Client: The target is a DUF1805 domain-containing protein from Massilicoli timonensis, possibly just one domain of it. Its sequence is MKTMQLHGEYFIAVTIRLPHNEIRLITCTHGILCTAQFSVSFTQEHRSQCVMAIVEQGDSFEELLESQIISCTAAAAAKGITVGMSGEEALFGMFS
The starting binder, a 91-residue minibinder, is MSKLEKFKKKIIDVLYDIIEEWKKKNGDDPPYSITMIAEEEDEGNKEVVEFVIKIKIDDKEVEIEFSAPINNENPLGIIIIIIAAKTLIFQ

A model of the two together, with the target as the first chain:
Amino acid sequence: MKTMQLHGEYFIAVTIRLPHNEIRLITCTHGILCTAQFSVSFTQEHRSQCVMAIVEQGDSFEELLESQIISCTAAAAAKGITVGMSGEEALFGMFS
Amino acid sequence: MSKLEKFKKKIIDVLYDIIEEWKKKNGDDPPYSITMIAEEEDEGNKEVVEFVIKIKIDDKEVEIEFSAPINNENPLGIIIIIIAAKTLIFQ
């Protein structure tokens, strides 16, 4: 299943395939759960305006959800998202 | 035009704009292709479309796979996919 439904909300699970790498992220209308590698694709300006929670690695969508947040943007912190939360907790925190 | 075709067109138009911007910036016209497969699926209470988008420019390639509801009102997700494609292909 490539679309996720949690508490009546739909999340978009995205896989980006490169010749030697795969990058996974989960997004909703309120923010992004992604890997450190993907986060560098955004400018500092874009990151400052985006609710973003960042984990170290996501070799599966399950890993993204279960891993601990290693960093987050100021917009995410304003919603109560903190380092050490699981990815799943952070995604739900984006709706606050 | 159907909702699916309108959605597909929106994605394709943005991808062509990104490629044209790159060509203009670099003064170059390399061979490129965009391939999109979009299939509708029924997942519980919403119709879902699975997208597989392959972008190739010269010797660089990226494939983007995601599923979204046909009435998707998550424009942030689409924009992120587009930005990622631009960044990962072009630098």
What does the site look like?

Consultant: It is mostly a sheet with a greasy face. The target's strand from Y10 to L18 offers I12, V14, I16 and L18, plus the positive charge of R17. K2 and T3 lie near one end. I23, L25, T27 and I32 add more strand surface, and a helix brings F38, S41 and H46. The binder lays its strand 3 (roughly E61 to P69) along the Y10–L18 strand and sets its helix 2 (G77 to L88) over the rest. Everything said here about binding comes from a structure prediction model; none of it has been measured in a laboratory.

Client: The first step makes three changes: N45→E in a loop, and E61→D and F66→M in strand 3. Does this variant bind more tightly than the baseline?

Consultant: In the baseline, F66 lies against the target's I12 and V14, E61 only grazes L18 and P19, and N45 has no steady contact. The prediction is no, far less tightly, so the starting design remains the baseline. The model finds no placement it trusts for the variant. Losing the aromatic ring over I12 and V14 may contribute, but the three changes can't be separated.

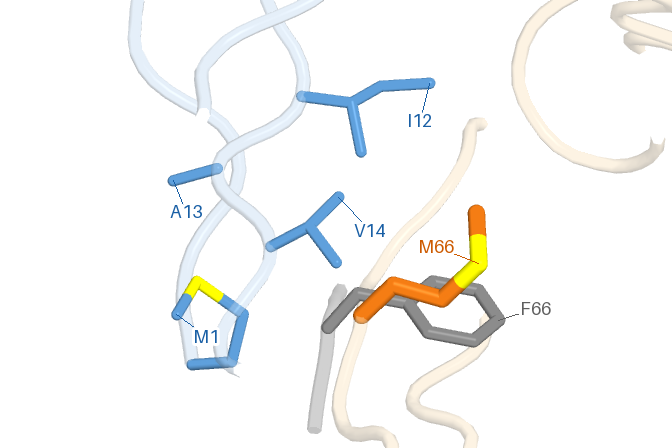
Close-up of F66→M, old side chain gray and new one orange, with the target's M1, I12, A13 and V14 in blue. Each close-up shows one of several predicted models, with close polar atoms joined by dashes; only those that persist from model to model count as bonds in the text.

Client: Next come A68→M in strand 3 and A84→G in helix 2. With respect to the target, does this pair bind more tightly?

Consultant: A68 makes slight contact with the target's T3 and I12, while A84 sits against F38. Yes, the pair is predicted to bind far more tightly, and it becomes the baseline. M68 now covers I12, and G84 lightly touches F38, S41 and F42. A larger nonpolar side chain over I12 is a plausible reason, though the share owed to each change is unknown.

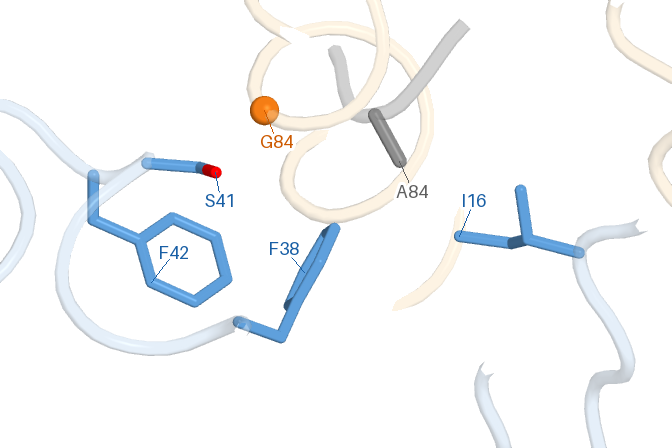
Close-up of A84→G, with the target's I16, F38, S41 and F42.

Client: Now V48→A in strand 2, with E61→H and P69→K in strand 3. Is this a gain of affinity?

Consultant: P69 packs against the target's T3 and Y10, V48 brushes T3, and E61 skims R17, L18 and P19. No, predicted affinity falls sharply, and the baseline stays. No reliable pose emerges. Trading E61's negative charge near R17 could hurt, but nothing here isolates it from the other two.

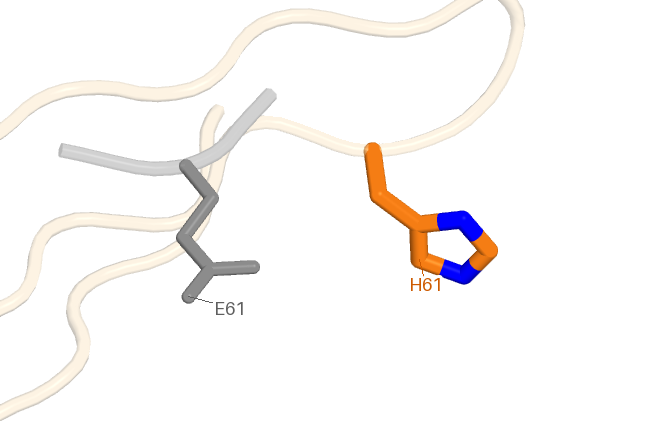
Close-up of E61→H laid onto the earlier design's pose, where no target residue is close enough to be drawn.

Client: The next step combines I64→F and E65→Q in strand 3 with L88→V in helix 2. Harmful or helpful to the complex?

Consultant: I64 rests on the target's I16. E65 pairs backbone to backbone with T15 and forms a salt bridge with R17. L88 fills in among L18, I23 and F38. The computed answer is harmful, by a wide margin, so the baseline is unchanged. The variant has no dependable pose. Q65 has no charge to offer R17, which is one possible reason among three changes.

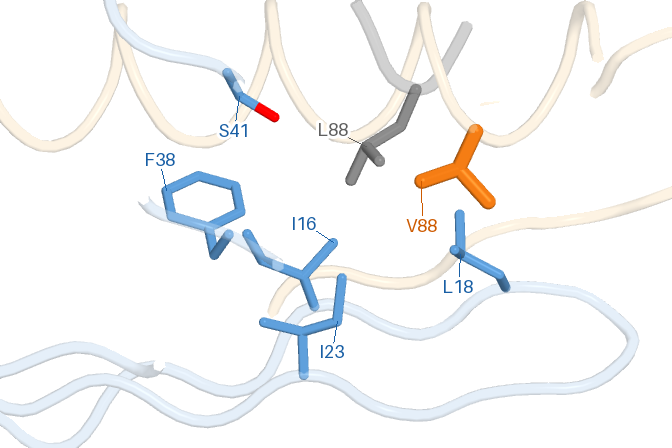
Close-up of L88→V laid onto the earlier design's pose, with the target's I16, L18, I23, F38 and S41.

Client: A single change in strand 3 follows: E63→K. Does it weaken binding?

Consultant: E63 shares a backbone-to-backbone hydrogen bond with the target's R17. Yes, it is predicted to weaken binding greatly, and the baseline holds. The model can't place the variant with confidence. With only one change, the inference is cleaner: lysine puts a positive charge beside the positive R17, and the two should repel.

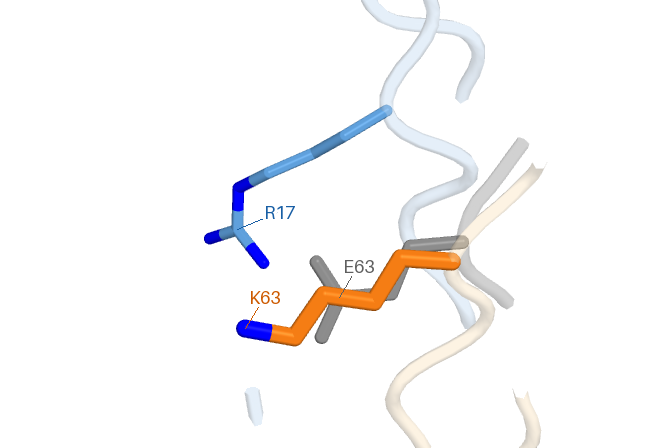
Close-up of E63→K beside the target's R17.

Client: Then N74→H, in the loop before helix 2. Does that variant bind more tightly than the baseline?

Consultant: N74 has no steady contact with the target. Yes, more tightly, according to the prediction, and the variant becomes the baseline. H74 makes no steady contact either. The one new feature is elsewhere, a salt bridge between the binder's E50 and the target's K2. The contacts don't show how H74 would cause the gain.

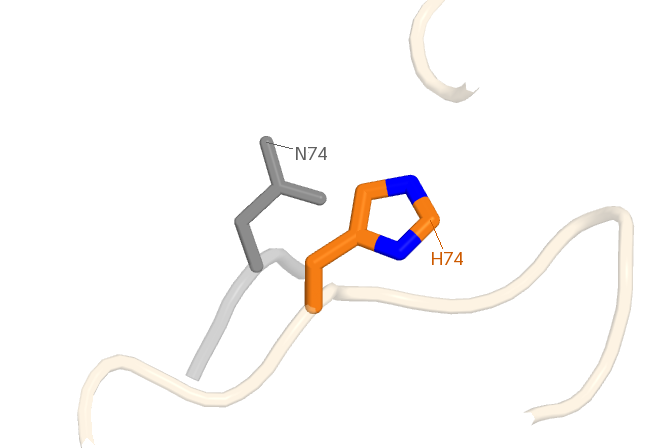
Close-up of N74→H, with no target residue close enough to be drawn.

Client: P69→V alone, near the end of strand 3. Does it bind more tightly with respect to the target?

Consultant: P69 packs against the target's Y10. No; predicted binding is far weaker, and the baseline stays. The model gives no trustworthy pose. Valine is also nonpolar, so polarity doesn't explain the loss. Proline's rigid ring may suit this spot and the face of Y10 better, but that is only an inference.

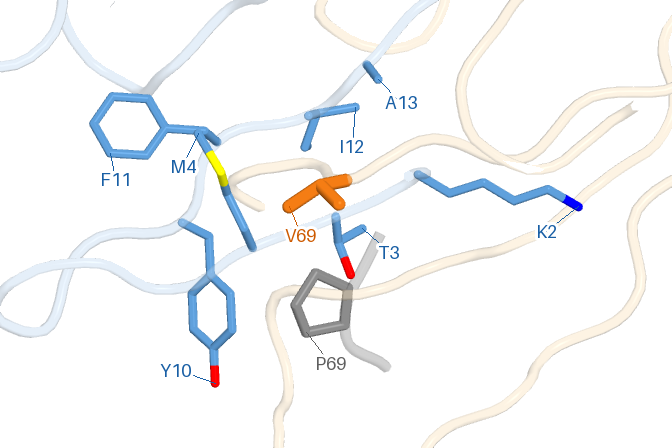
Close-up of P69→V laid onto the earlier design's pose, with target residues including T3, Y10 and I12.

Client: P69→V again, now with its neighbors S67→A and M68→L. Is the set a gain of affinity?

Consultant: S67 lies against the target's K2, M68 covers I12, and P69 meets Y10. No, the set is predicted to reduce affinity strongly, so nothing carries forward. Again there is no settled pose. P69→V is already predicted to be damaging alone, so this step says little about A67 or L68 themselves.

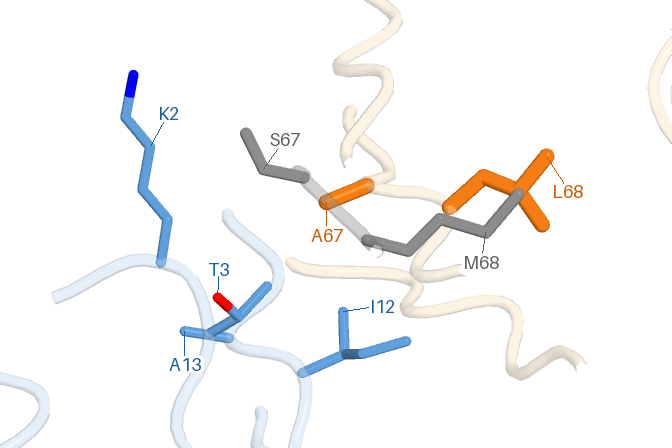
Close-up of S67→A and M68→L laid onto the earlier design's pose, with the target's K2, T3, I12 and A13.

Client: E61→D by itself, at the start of strand 3. Harmful or helpful?

Consultant: E61 lightly touches the target's R17, L18 and P19. Harmful, and heavily so, in the model's ranking; the baseline stands. D61 keeps the same light contacts, and the charge is the same too. The visible losses are elsewhere: the binder's E50 gives up its salt bridge with K2, S67 leaves K2, and I83 leaves H46. Aspartate's shorter side chain may matter, but the local contacts don't show how.

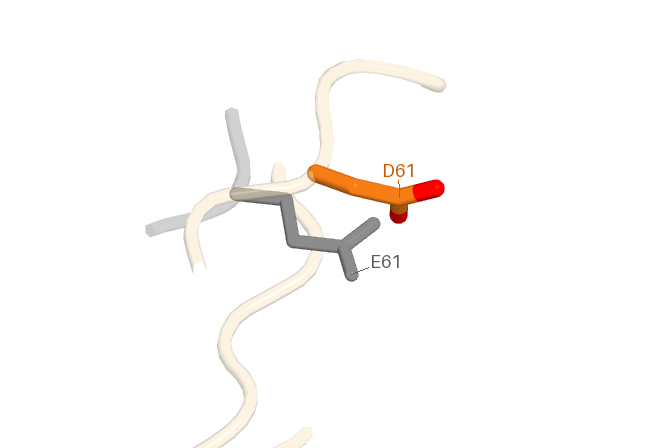
Close-up of E61→D with the old binder laid onto the new pose, where no target residue is close enough to be drawn.

Client: Next, E63→W and F66→V in strand 3, plus G84→N in helix 2. Does this weaken binding?

Consultant: E63 holds the target's R17 by a backbone hydrogen bond and a salt bridge, F66 covers I12 and V14, and G84 grazes F38, S41 and F42. Yes, binding is predicted to be much weaker, and the baseline is kept. W63 still packs on R17 and keeps the backbone bond, and N84 gains a hydrogen bond to S41. But V66 only skims I12 and A13, the salt bridge is gone, and I78 and I81 both leave T27. Lost charge pairing and lost nonpolar cover probably outweigh the gains.

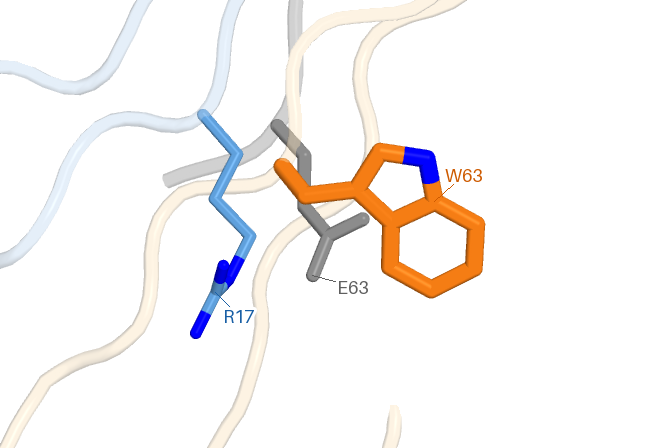
Close-up of E63→W beside the target's R17.

Client: A85→M, a single change in helix 2. Does it bind more tightly than the baseline?

Consultant: A85 makes slight contact with the target's I16 and F38. No, less tightly, by prediction, though the drop is more moderate than most so far. The baseline stays. M85 does pack on I16, and I64 reaches V14, but I83 loses H46 and T87 switches to the backbone of S41. The larger side chain perhaps costs more in crowding than it earns in contact.

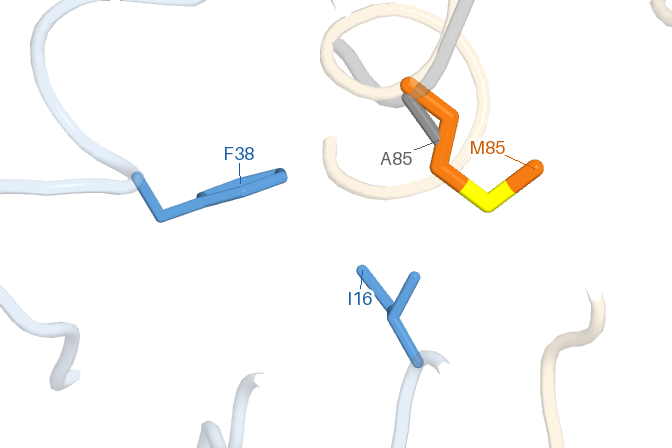
Close-up of A85→M, with the target's I16 and F38.

Client: Now F66→L in strand 3 with I81→V and G84→R in helix 2. Does the variant bind the target more tightly?

Consultant: F66 sits on the target's I12 and V14, I81 on V14, L25 and T27, and G84 close to F38, S41 and F42. No; the predicted binding is far weaker, and the baseline is retained. No pose can be relied on. Arginine is large and charged for a spot where glycine sits near F38 and F42, a possible cause that can't be separated from the other changes.

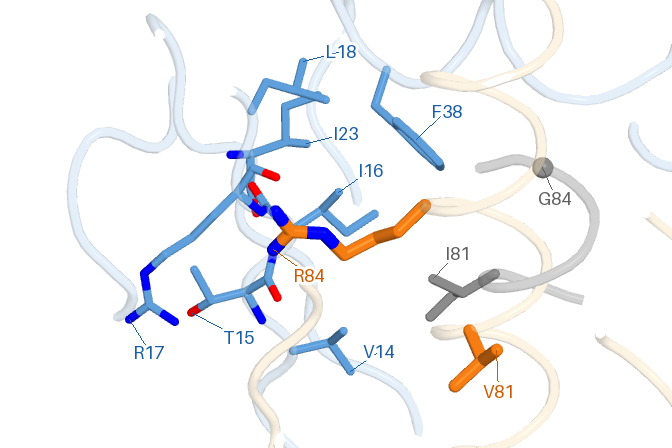
Close-up of I81→V and G84→R laid onto the earlier design's pose, with target residues including V14, L18 and F38.

Client: Two arginines next: E73→R in the loop and T87→R in helix 2. Is that a gain of affinity?

Consultant: E73 has no steady contact; T87 packs on the target's S41 and hydrogen-bonds to it. No, affinity is predicted to drop a great deal, leaving the baseline in place. R73 still touches nothing steadily, and R87 packs on S41 without the hydrogen bond. The whole pose shifts, and P69 loses Y10, I78 loses T27 and I83 loses H46. The bulk of R87 might push the helix, but the pair isn't resolved.

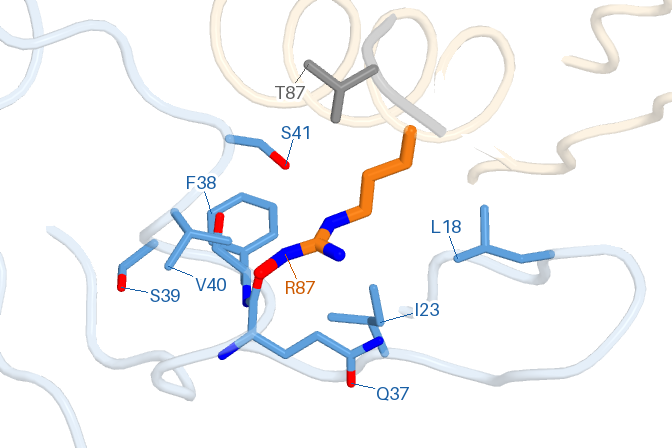
Close-up of T87→R with the old binder laid onto the new pose, with target residues including F38, S39 and S41.

Client: E50→D in strand 2, N72→Q in the loop and G77→Q at the start of helix 2. Harmful or helpful?

Consultant: E50 has its salt bridge with the target's K2, N72 has no steady contact, and G77 only grazes T27 and I32. Helpful, in the prediction, and the triple variant becomes the baseline. D50 loses K2, but Q72 packs on Y10. Q77 packs on T27, T29, G31 and I32, and its side chain hydrogen-bonds to the backbone of T29. Those longer polar side chains likely repay the lost salt bridge, though no change is tested alone.

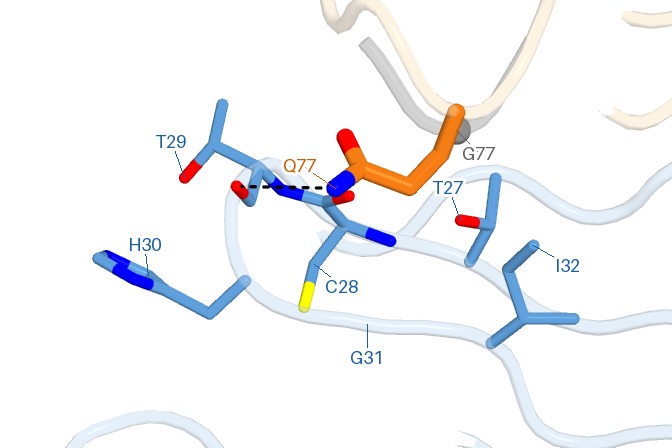
Close-up of G77→Q, with target residues including T27, T29, G31 and I32.

Client: I80→V and I81→T, side by side in helix 2. Do they weaken binding?

Consultant: I80 packs on the target's F42 and H46; I81 reaches V14, L25, T27, I32 and F42. Yes, by a large predicted margin, and the baseline stays. V80 keeps only F42, and T81 keeps only L25. Elsewhere, K46 leaves Y10 and Q77 loses its bond to T29. Less nonpolar surface over a greasy pocket is the likely reason.

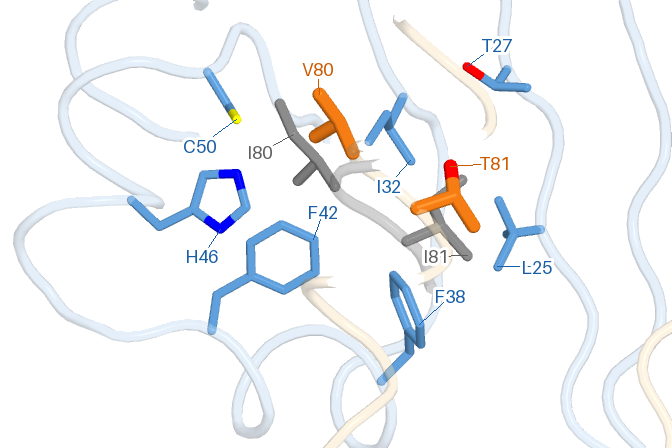
Close-up of I80→V and I81→T, with target residues including L25, T27, F42 and H46.

Client: K46→L in strand 2, with E65→Q and P69→L in strand 3. Does this set bind more tightly?

Consultant: K46 and P69 both pack on the target's Y10, and E65 has its backbone pairing with T15 and salt bridge with R17. No; binding is predicted to be much weaker, and the baseline is unmoved. The model commits to no pose. Q65 lacks the charge for R17, but its part can't be told from that of the other two.

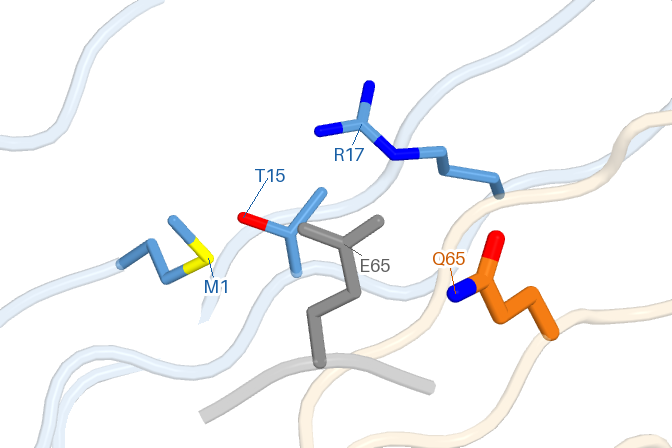
Close-up of E65→Q laid onto the earlier design's pose, with the target's M1, T15 and R17.

Client: And E65→P in strand 3 with I80→F in helix 2?

Consultant: E65 has the same two links, to T15 and R17, and I80 packs on F42 and H46. This variant too is predicted to bind far less tightly, so the baseline stays, and its pose is uncertain. Proline has no backbone N–H to give and no charge for R17, so it likely disrupts the strand pairing. F80's share is unknown.

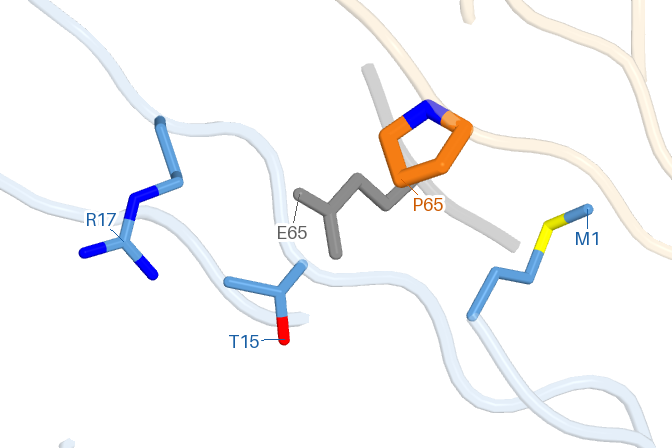
Close-up of E65→P, with the target's M1, T15 and R17.

Client: Which design stands as the best, then?

Consultant: The baseline carrying A68→M, A84→G, N74→H, E50→D, N72→Q and G77→Q. It is predicted to bind far better than the start, with a confident interface: MSKLEKFKKKIIDVLYDIIEEWKKKNGDDPPYSITMIAEEEDEGNKEVVDFVIKIKIDDKEVEIEFSMPINQEHPLQIIIIIIGAKTLIFQ

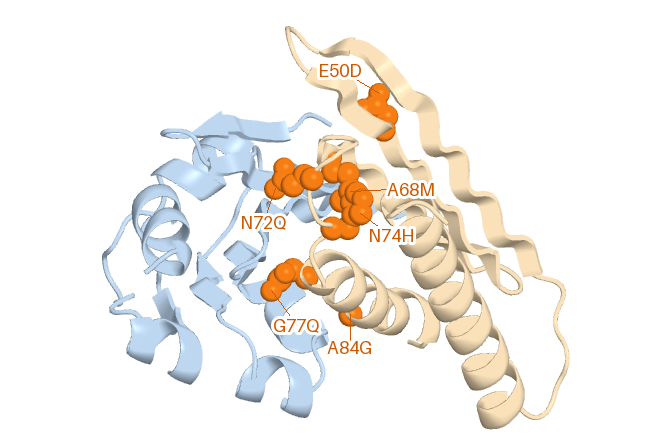
The whole final complex, target pale blue and binder pale orange, with the side chains that differ from the start as orange spheres.

Client: What does this target want from a binder?

Consultant: Along strand 3, the predictions favor acids facing R17. At 63, lysine alone is predicted to be very costly; at 65, glutamine and proline appear only in losing groups. They favor keeping E61, since even aspartate ranks far worse, for reasons the contacts leave open. They also favor proline at 69 against Y10, where valine fails alone and lysine and leucine fail in company. Phenylalanine at 66 suits I12 and V14; methionine, valine and leucine all sit in losing sets, so that case is strong but not isolated.

On helix 2, the predictions favor isoleucine at 80 and 81 to fill the greasy area around V14, L25, I32 and F42, again judged only from combined changes. They favor small residues at 84 and 85, where the helix runs close to F38, and threonine at 87 for S41. Methionine at 68 and glutamines at 72 and 77 arrive in winning groups and make sensible contacts, so they are worth keeping, with their individual value unproven. H74 helps without a visible reason. What to avoid is positive charge near R17, bulk where the helix sits close, and trimming the nonpolar side chains that cover the sheet.